# Side-chain swaps in a minibinder against a phage gp6-like head-tail connector protein

The target was a phage gp6-like head-tail connector protein from an uncultured archaeon.

Target sequence: MATIFNTPQDVERAIAVIEWSRQYMEMNQAHISKIEYVQASLLLLRRAAGTTADLPEDRAQLVASTLKNCIKFHDLNSAEPIDPAWVSSLPALQGVRADWF

Starting minibinder: MSYDELREEVQELIASLILEMKENGDFSPEEAAELVRFRFRGKSYEESLSNLRGAFESAGGTPDEEIIEAIVREVFN

Structure prediction before any mutation:
Amino acid sequence: MATIFNTPQDVERAIAVIEWSRQYMEMNQAHISKIEYVQASLLLLRRAAGTTADLPEDRAQLVASTLKNCIKFHDLNSAEPIDPAWVSSLPALQGVRADWF
Amino acid sequence: MSYDELREEVQELIASLILEMKENGDFSPEEAAELVRFRFRGKSYEESLSNLRGAFESAGGTPDEEIIEAIVREVFN
């Protein structure tokens, strides 16, 4: 089991970030597989809402990769970047590749 | 990562998640349909059944026709 998030509020915030990216990707005809990765991560996080989302290692890696790519995608497509202090508070993202974009 | 490599990874991931939901007894056709909905755009009902069967077989799972039909029915709902 692995933990990316410090609080249940981090999980809720991650859901919001990933959902924003999903909606934007769908409107802008992003590659289907990226949308599907995003949907898989949302399923895992929504089922873990109210917790810190302790996941098996492979699922934690999926969620971490999705979140980091969605943060990058948001920053490329929005005038308001995701709060860097929040992103820095999640050290499990530090070694994660964000190479979708 | 190329789109072809990403496509194969995601197919295996989706199948494994659905098989986990089945094995754990918490299968939801609505949640499973959201995982596959975009992949089945523009395909017939029968093509979608066939493709989903293949995805399960590729992931090393045993296809369950009742689950496959429930998912595809939800996609076409």
């Amino acid at each position: 089991m692995a933990t990316i998030f410090n609080t249940p509020q981090d999980v809720e915030r991650a859901i919001a970030v990933i959902e924003w990216s999903r909606q934007y990707m769908e409107m802008n005809q992003a590659h289907i597989s990226k949308i599907e990765y995003v949907q898989a991560s949302l399923l895992l996080l929504r089922r873990a809402a109210g917790t810190t989302a302790d996941l098996p290692e492979d699922r934690a890696q999926l969620v971490a990769s999705t979140l980091k790519n969605c943060i990058k995608f948001h920053d490329l497509n929005s005038a308001e970047p995701i709060d860097p202090a929040w992103v820095s508070s999640l050290p499990a993202l530090q070694g994660v590749r964000a190479d979708w974009f | 990562m190329s789109y072809d490599e990403l496509r194969e990874e995601v197919q295996e991931l989706i199948a494994s998640l659905i098989l986990e939901m089945k094995e754990n007894g918490d299968f939801s056709p609505e949640e499973a349909a959201e995982l596959v909905r975009f992949r089945f755009r523009g395909k017939s009902y029968e093509e979608s059944l066939s493709n989903l069967r293949g995805a399960f077989e590729s992931a090393g799972g045993t296809p369950d026709e009742e689950i496959i039909e429930a998912i595809v029915r939800e996609v076409f709902n």

All structures and all gains or losses in binding were computed rather than measured.

## 1. V10L, E20D, S28W and F38Y

Combining V10L, E20D, S28W and F38Y made a poorer predicted binder than the starting design. In the binder's first helix, L10 lost valine's contact with target S33, while D20 kept the salt bridge to target R59. W28, in a loop, found no lasting partner, and Y38, in the second helix, added a hydrogen bond to target E26. No single swap could be blamed, and the starting design remained the current lead.

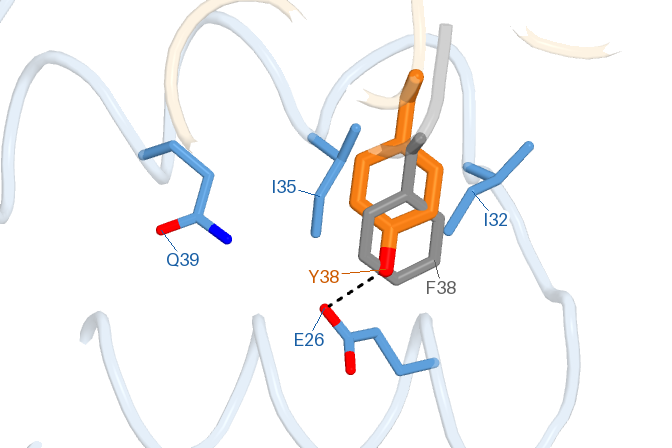
F38Y beside target E26, I32, I35 and Q39, with the old side chain gray, the new one orange and target residues blue. These views use one predicted model apiece and draw its polar contacts as dashes; the discussion ignores those that don't recur across predictions.

## 2. L13I and L35Y

With L13I and L35Y, computed binding went down sharply, and the pair was discarded. Binder L13 had rested against target Y37, A40 and L62, and binder L35 against target Q39, A40 and L43. The variant could not be placed reliably, so its contacts were unknown. Branching near the backbone or a bulky ring may have spoiled the fit around A40.

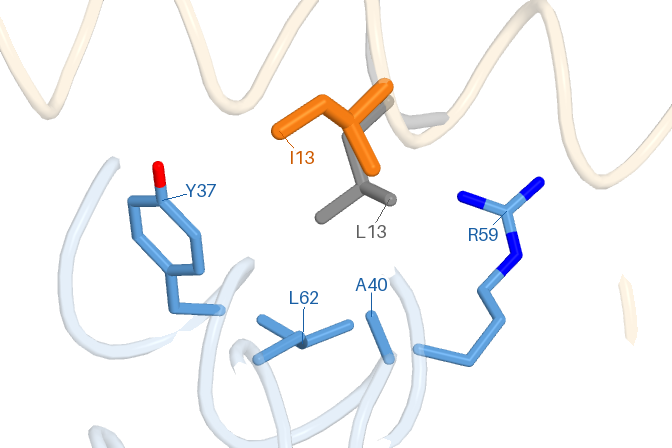
L13I, overlaid on the earlier design's pose, with target Y37, A40, R59 and L62.

## 3. N24R

N24R was predicted to be neutral and was not kept. At this position in the binder's first helix, neither asparagine nor arginine touched the target consistently.

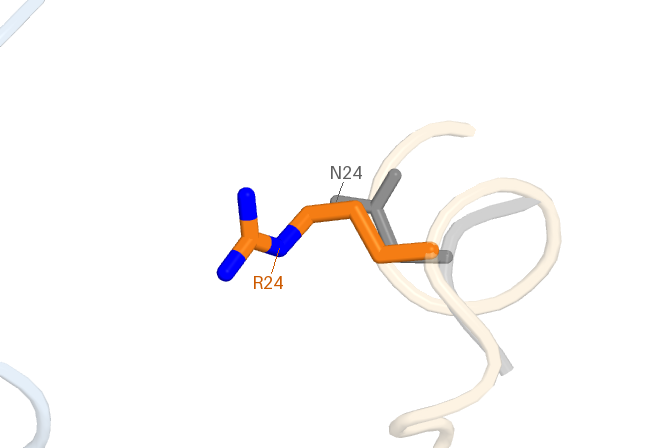
N24R, with no target residue near enough to be drawn.

## 4. L6M

Computed binding went up with L6M, which became the current lead. Leucine, in the binder's first helix, had lain against target S33 and Y37. Methionine kept both and also reached W100, in a target loop. Its longer, flexible side chain probably allowed extra nonpolar contact with that aromatic ring.

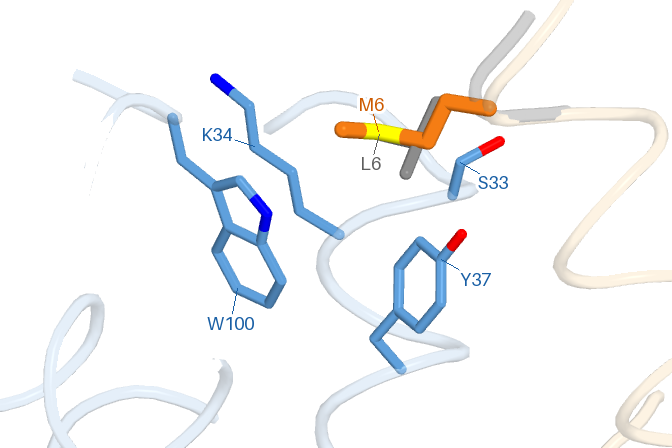
L6M among target S33, K34, Y37 and W100.

## 5. Y3E

The predicted effect of Y3E was positive, and it joined L6M in the current lead. Near the binder's amino terminus, tyrosine had touched target H31 and hydrogen-bonded to K34, whereas glutamate only grazed S33. These contacts did not explain the gain, although a negative charge may have suited the neighborhood of target K34.

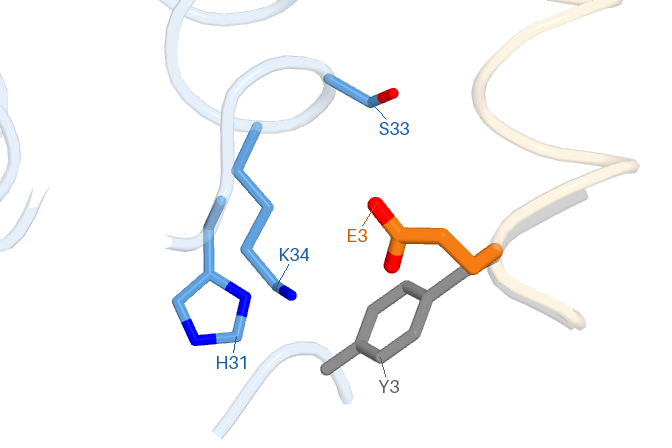
Y3E near target H31, S33 and K34.

## 6. E9I

E9I was predicted to be strongly deleterious and was rejected. Binder E9 had lain against target Y37 and hydrogen-bonded to it. Isoleucine, whose side chain cannot form such a bond, scarcely reached the ring. Binder V10 also lost target S33, while binder E3 gained a hydrogen bond to it. A looser hold on Y37 may have contributed, but need not have been the whole cause.

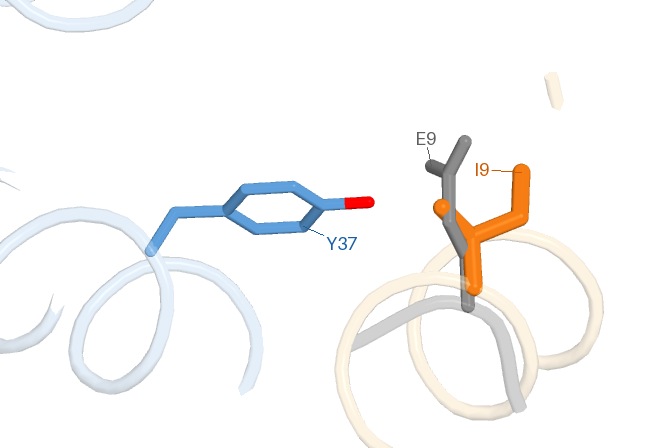
E9I beside target Y37.

## 7. S16N and N24R

Together, S16N and N24R gave a better predicted binder, and both entered the current lead. Binder N16 gave up serine's hydrogen bond to target R59, and R24 sat near the like-charged target R47; neither looked favorable. Elsewhere, binder R39 gained contact with target I32 and a hydrogen bond to S33, so the benefit may have been indirect. N24R had been neutral on an earlier lead, which hinted at S16N without isolating it.

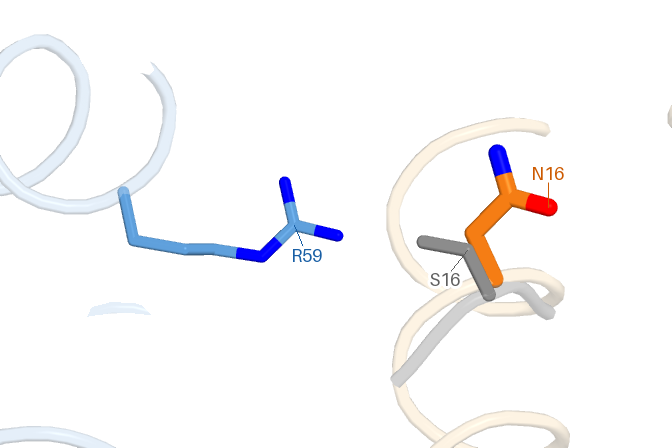
S16N beside target R59.

## 8. E31D

Computed binding went down with E31D, so glutamate stayed. In the binder's second helix, both acids touched target L43 and formed a salt bridge with R47. However, binder F38 lost target Q29 and I32, and binder R39 also lost I32. Keeping the bridge with a shorter side chain may have drawn the helix away from those residues.

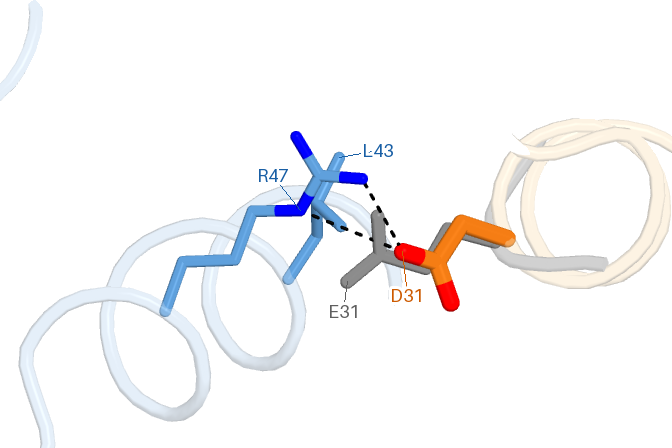
E31D with target L43 and R47.

## 9. L13M and R39M

Pairing L13M with R39M had a strongly negative predicted effect, and neither was retained. Binder M13 kept target L62 but exchanged Y37 for D58 and R59, while binder E9 also lost Y37. Binder R39 had touched target I32, hydrogen-bonded to S33 and formed a salt bridge with E36; uncharged methionine merely brushed E36. Either disruption could have accounted for the decline.

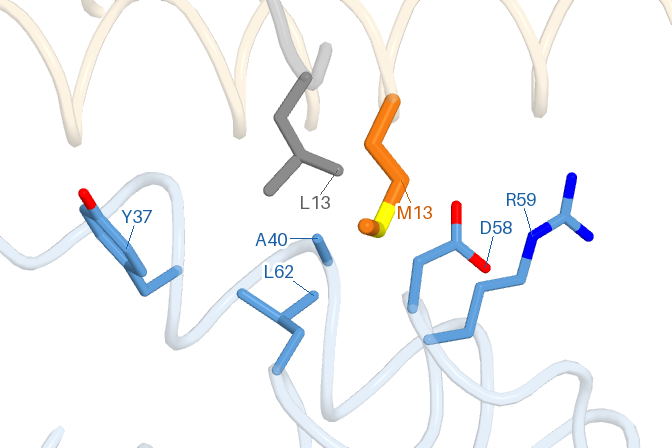
L13M among target Y37, A40, D58, R59 and L62.

## 10. E3D, E9P, K43M and A55I

The combination of E3D, E9P, K43M and A55I was predicted to be beneficial and became the current lead. Binder E3 had by then formed a salt bridge with target K34. Aspartate preserved it, nestled against H31, I32 and S33, and hydrogen-bonded to the backbone from I32 to K34 and to the S33 side chain. The shorter acid seemed well suited to capping the start of this target helix, where backbone amides lack partners. Binder M1 also gained a backbone hydrogen bond with target D99.

Binder P9, like I9 earlier, hardly touched target Y37, so glutamate's hydrogen bond was dispensable in this setting. Binder positions 43 and 55 made no lasting target contact before or after. E3D offered the likeliest explanation, but was not tested alone.

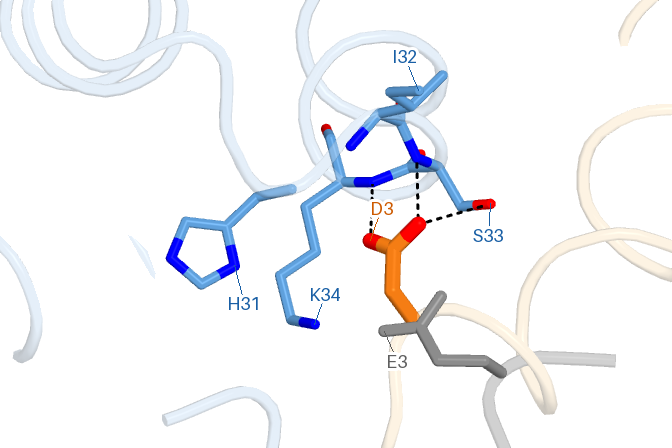
E3D against target H31, I32, S33 and K34.

## 11. E34R

E34R left computed binding essentially unchanged and was not adopted. Glutamate, in the binder's second helix, had only skimmed target Q39. Arginine came near the like-charged target R46, but this peripheral site apparently tolerated the charge reversal.

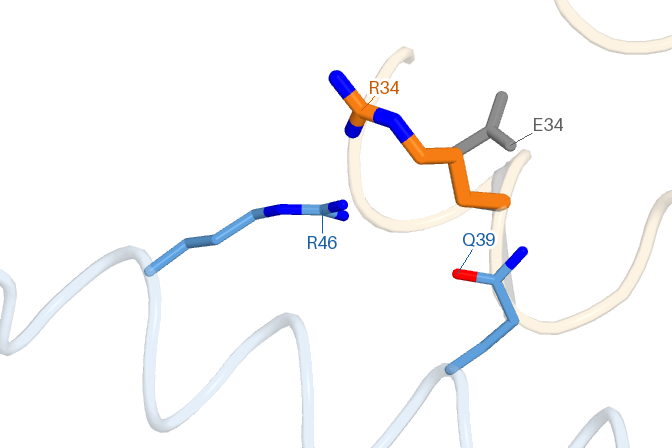
E34R near target Q39 and R46.

## 12. L35H

L35H yielded a poorer predicted binder and was set aside. Histidine still touched target A40 and L43 but lost Q39. Binder M21 also lost target L43 and R47, and binder D26 lost its backbone hydrogen bond to R47. A flat, polar ring probably fitted this largely nonpolar patch less well than leucine, unsettling its neighbors.

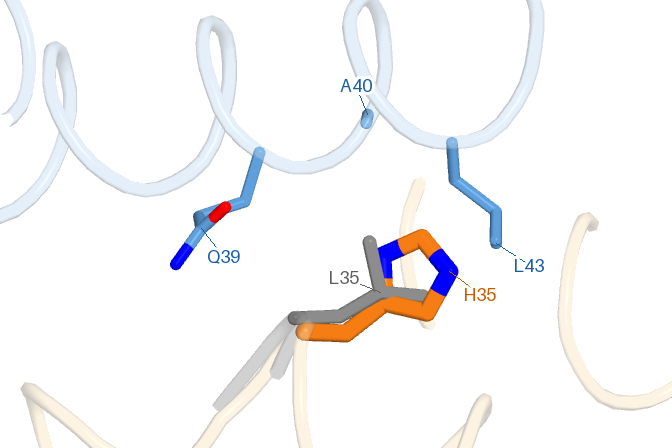
L35H with target Q39, A40 and L43.

## 13. R7L

The predicted effect of R7L was negative, so arginine remained. Binder R7 had only grazed target S33, and leucine did little more at I32 and S33. Nearby, binder D3 lost some hydrogen bonds to those residues, and binder M1 lost its bond to target D99. R7 may therefore have mattered indirectly, by supporting the arrangement of the binder's amino terminus.

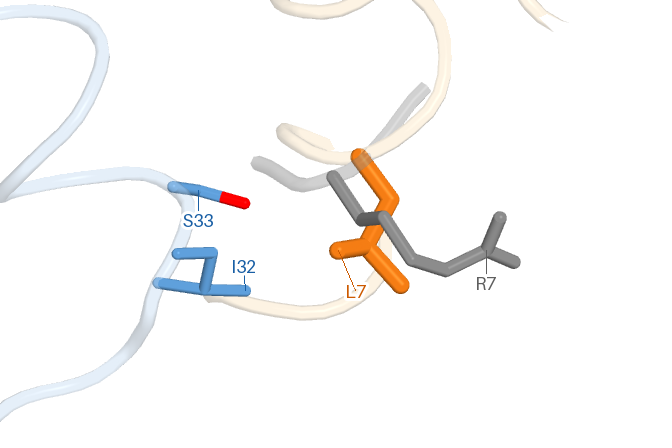
R7L near target I32 and S33.

## 14. R7S and L35R

Computed binding went down steeply with R7S and L35R, and both were dropped. Binder S7 had no persistent target contact. Binder R35 hydrogen-bonded to target Q39 and touched L42 and L43, but left A40 and brought its charge near target R22 and R46. The binder shifted, and its M1 and D3 lost contacts. Repulsion and a disturbed amino terminus could both have contributed.

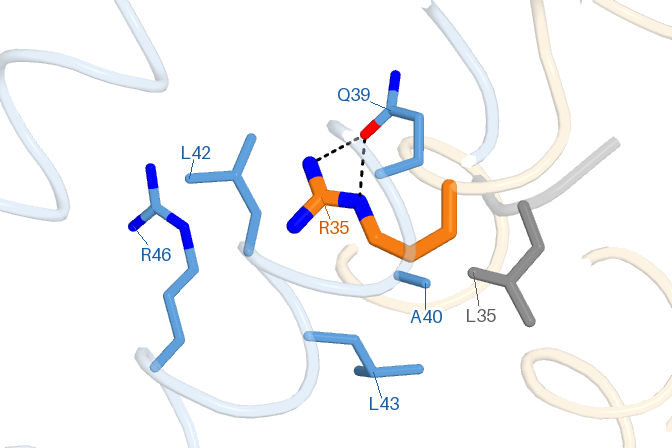
L35R among target Q39, A40, L42, L43 and R46.

## 15. D26F, E31R, L35V and F38L

The candidate carrying D26F, E31R, L35V and F38L was a much poorer predicted binder and went no further. Binder D26, in a loop, and E31 had both formed salt bridges with target R47. F26 merely leaned against that arginine, and R31 only brushed target L43. The smaller V35 lost target A40 and L43, and L38 lost E26 and Q29. Charge pairing and packing suffered together, so their costs could not be separated.

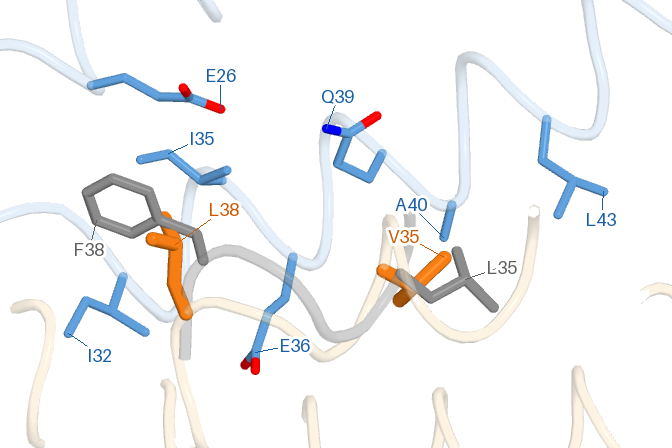
F38L and L35V with target E26, I32, I35, E36, Q39, A40 and L43.

## 16. D3E, R7F, N16S and F38Y

D3E, R7F, N16S and F38Y were jointly predicted to be deleterious, leaving the current lead unchanged. Binder E3 kept the salt bridge to target K34 but lost aspartate's hydrogen-bond network, and binder Y38 lost target Q29. Binder F7 reached target Q61, L62 and S65, and S16 regained its hydrogen bond to R59, evidently without compensating. The result was consistent with a preference for D3, though it did not establish one.

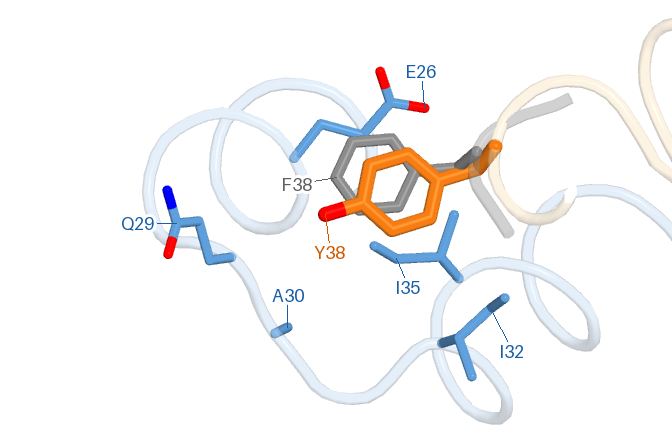
F38Y with target E26, Q29, A30, I32 and I35.

## 17. D26S and R39L

With D26S and R39L, the predicted effect was strongly negative, and the pair was rejected. Binder S26 hydrogen-bonded to target R47 but could not form a salt bridge. Binder L39 still touched target E36, without arginine's charge pairing or its hydrogen bond to S33. Binder M1 and D3 also lost contacts. Neutral side chains seemed poor substitutes for these charges, although their separate effects were unknown.

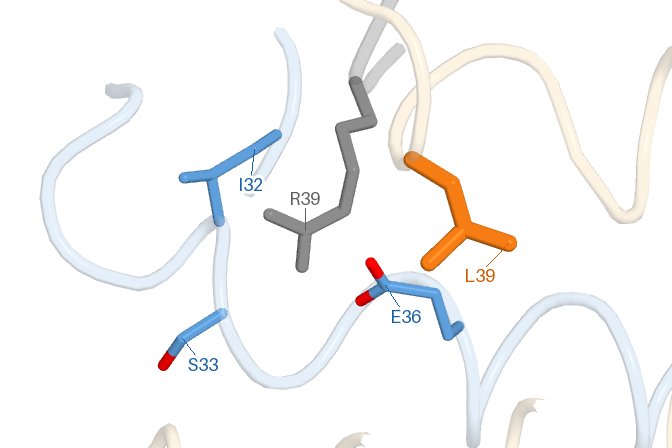
R39L near target I32, S33 and E36.

## What the predictions favor

The best design was candidate 10, a far better predicted binder than the start, with a confidently modelled interface. Relative to the start, it carried Y3D, L6M, E9P, S16N, N24R, K43M and A55I.

Final sequence: MSDDEMREPVQELIANLILEMKERGDFSPEEAAELVRFRFRGMSYEESLSNLRGIFESAGGTPDEEIIEAIVREVFN

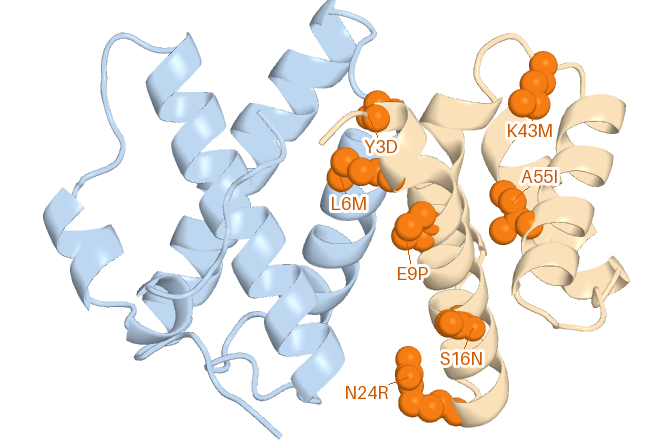
The final complex, with the target pale blue, the binder pale orange and side chains that differ from the start as orange spheres.

The predictions favored a nonpolar core along the target helix running from I32 to R47. Binder M6 reached target Y37 and W100, with V10, L13, I14, L17 and M21 continuing the contact surface. From the binder's second helix, L35 covered target A40 and L43, and F38 lay against I32 and I35. Methionine at position 6 was beneficial on its own, and every candidate replacing L13, L35 or F38 fared worse, usually with other swaps present.

Around this core, the predictions favored complementary charges: a short acid at binder position 3 for target K34 and the adjoining backbone, E20 for target R59, D26 and E31 for target R47, and R39 for target E36. They argued against neutralizing these pairs, shortening E31, placing a polar or charged side chain at binder position 35, replacing R7 or putting isoleucine at position 9. Peripheral binder positions 24 and 34 tolerated arginine.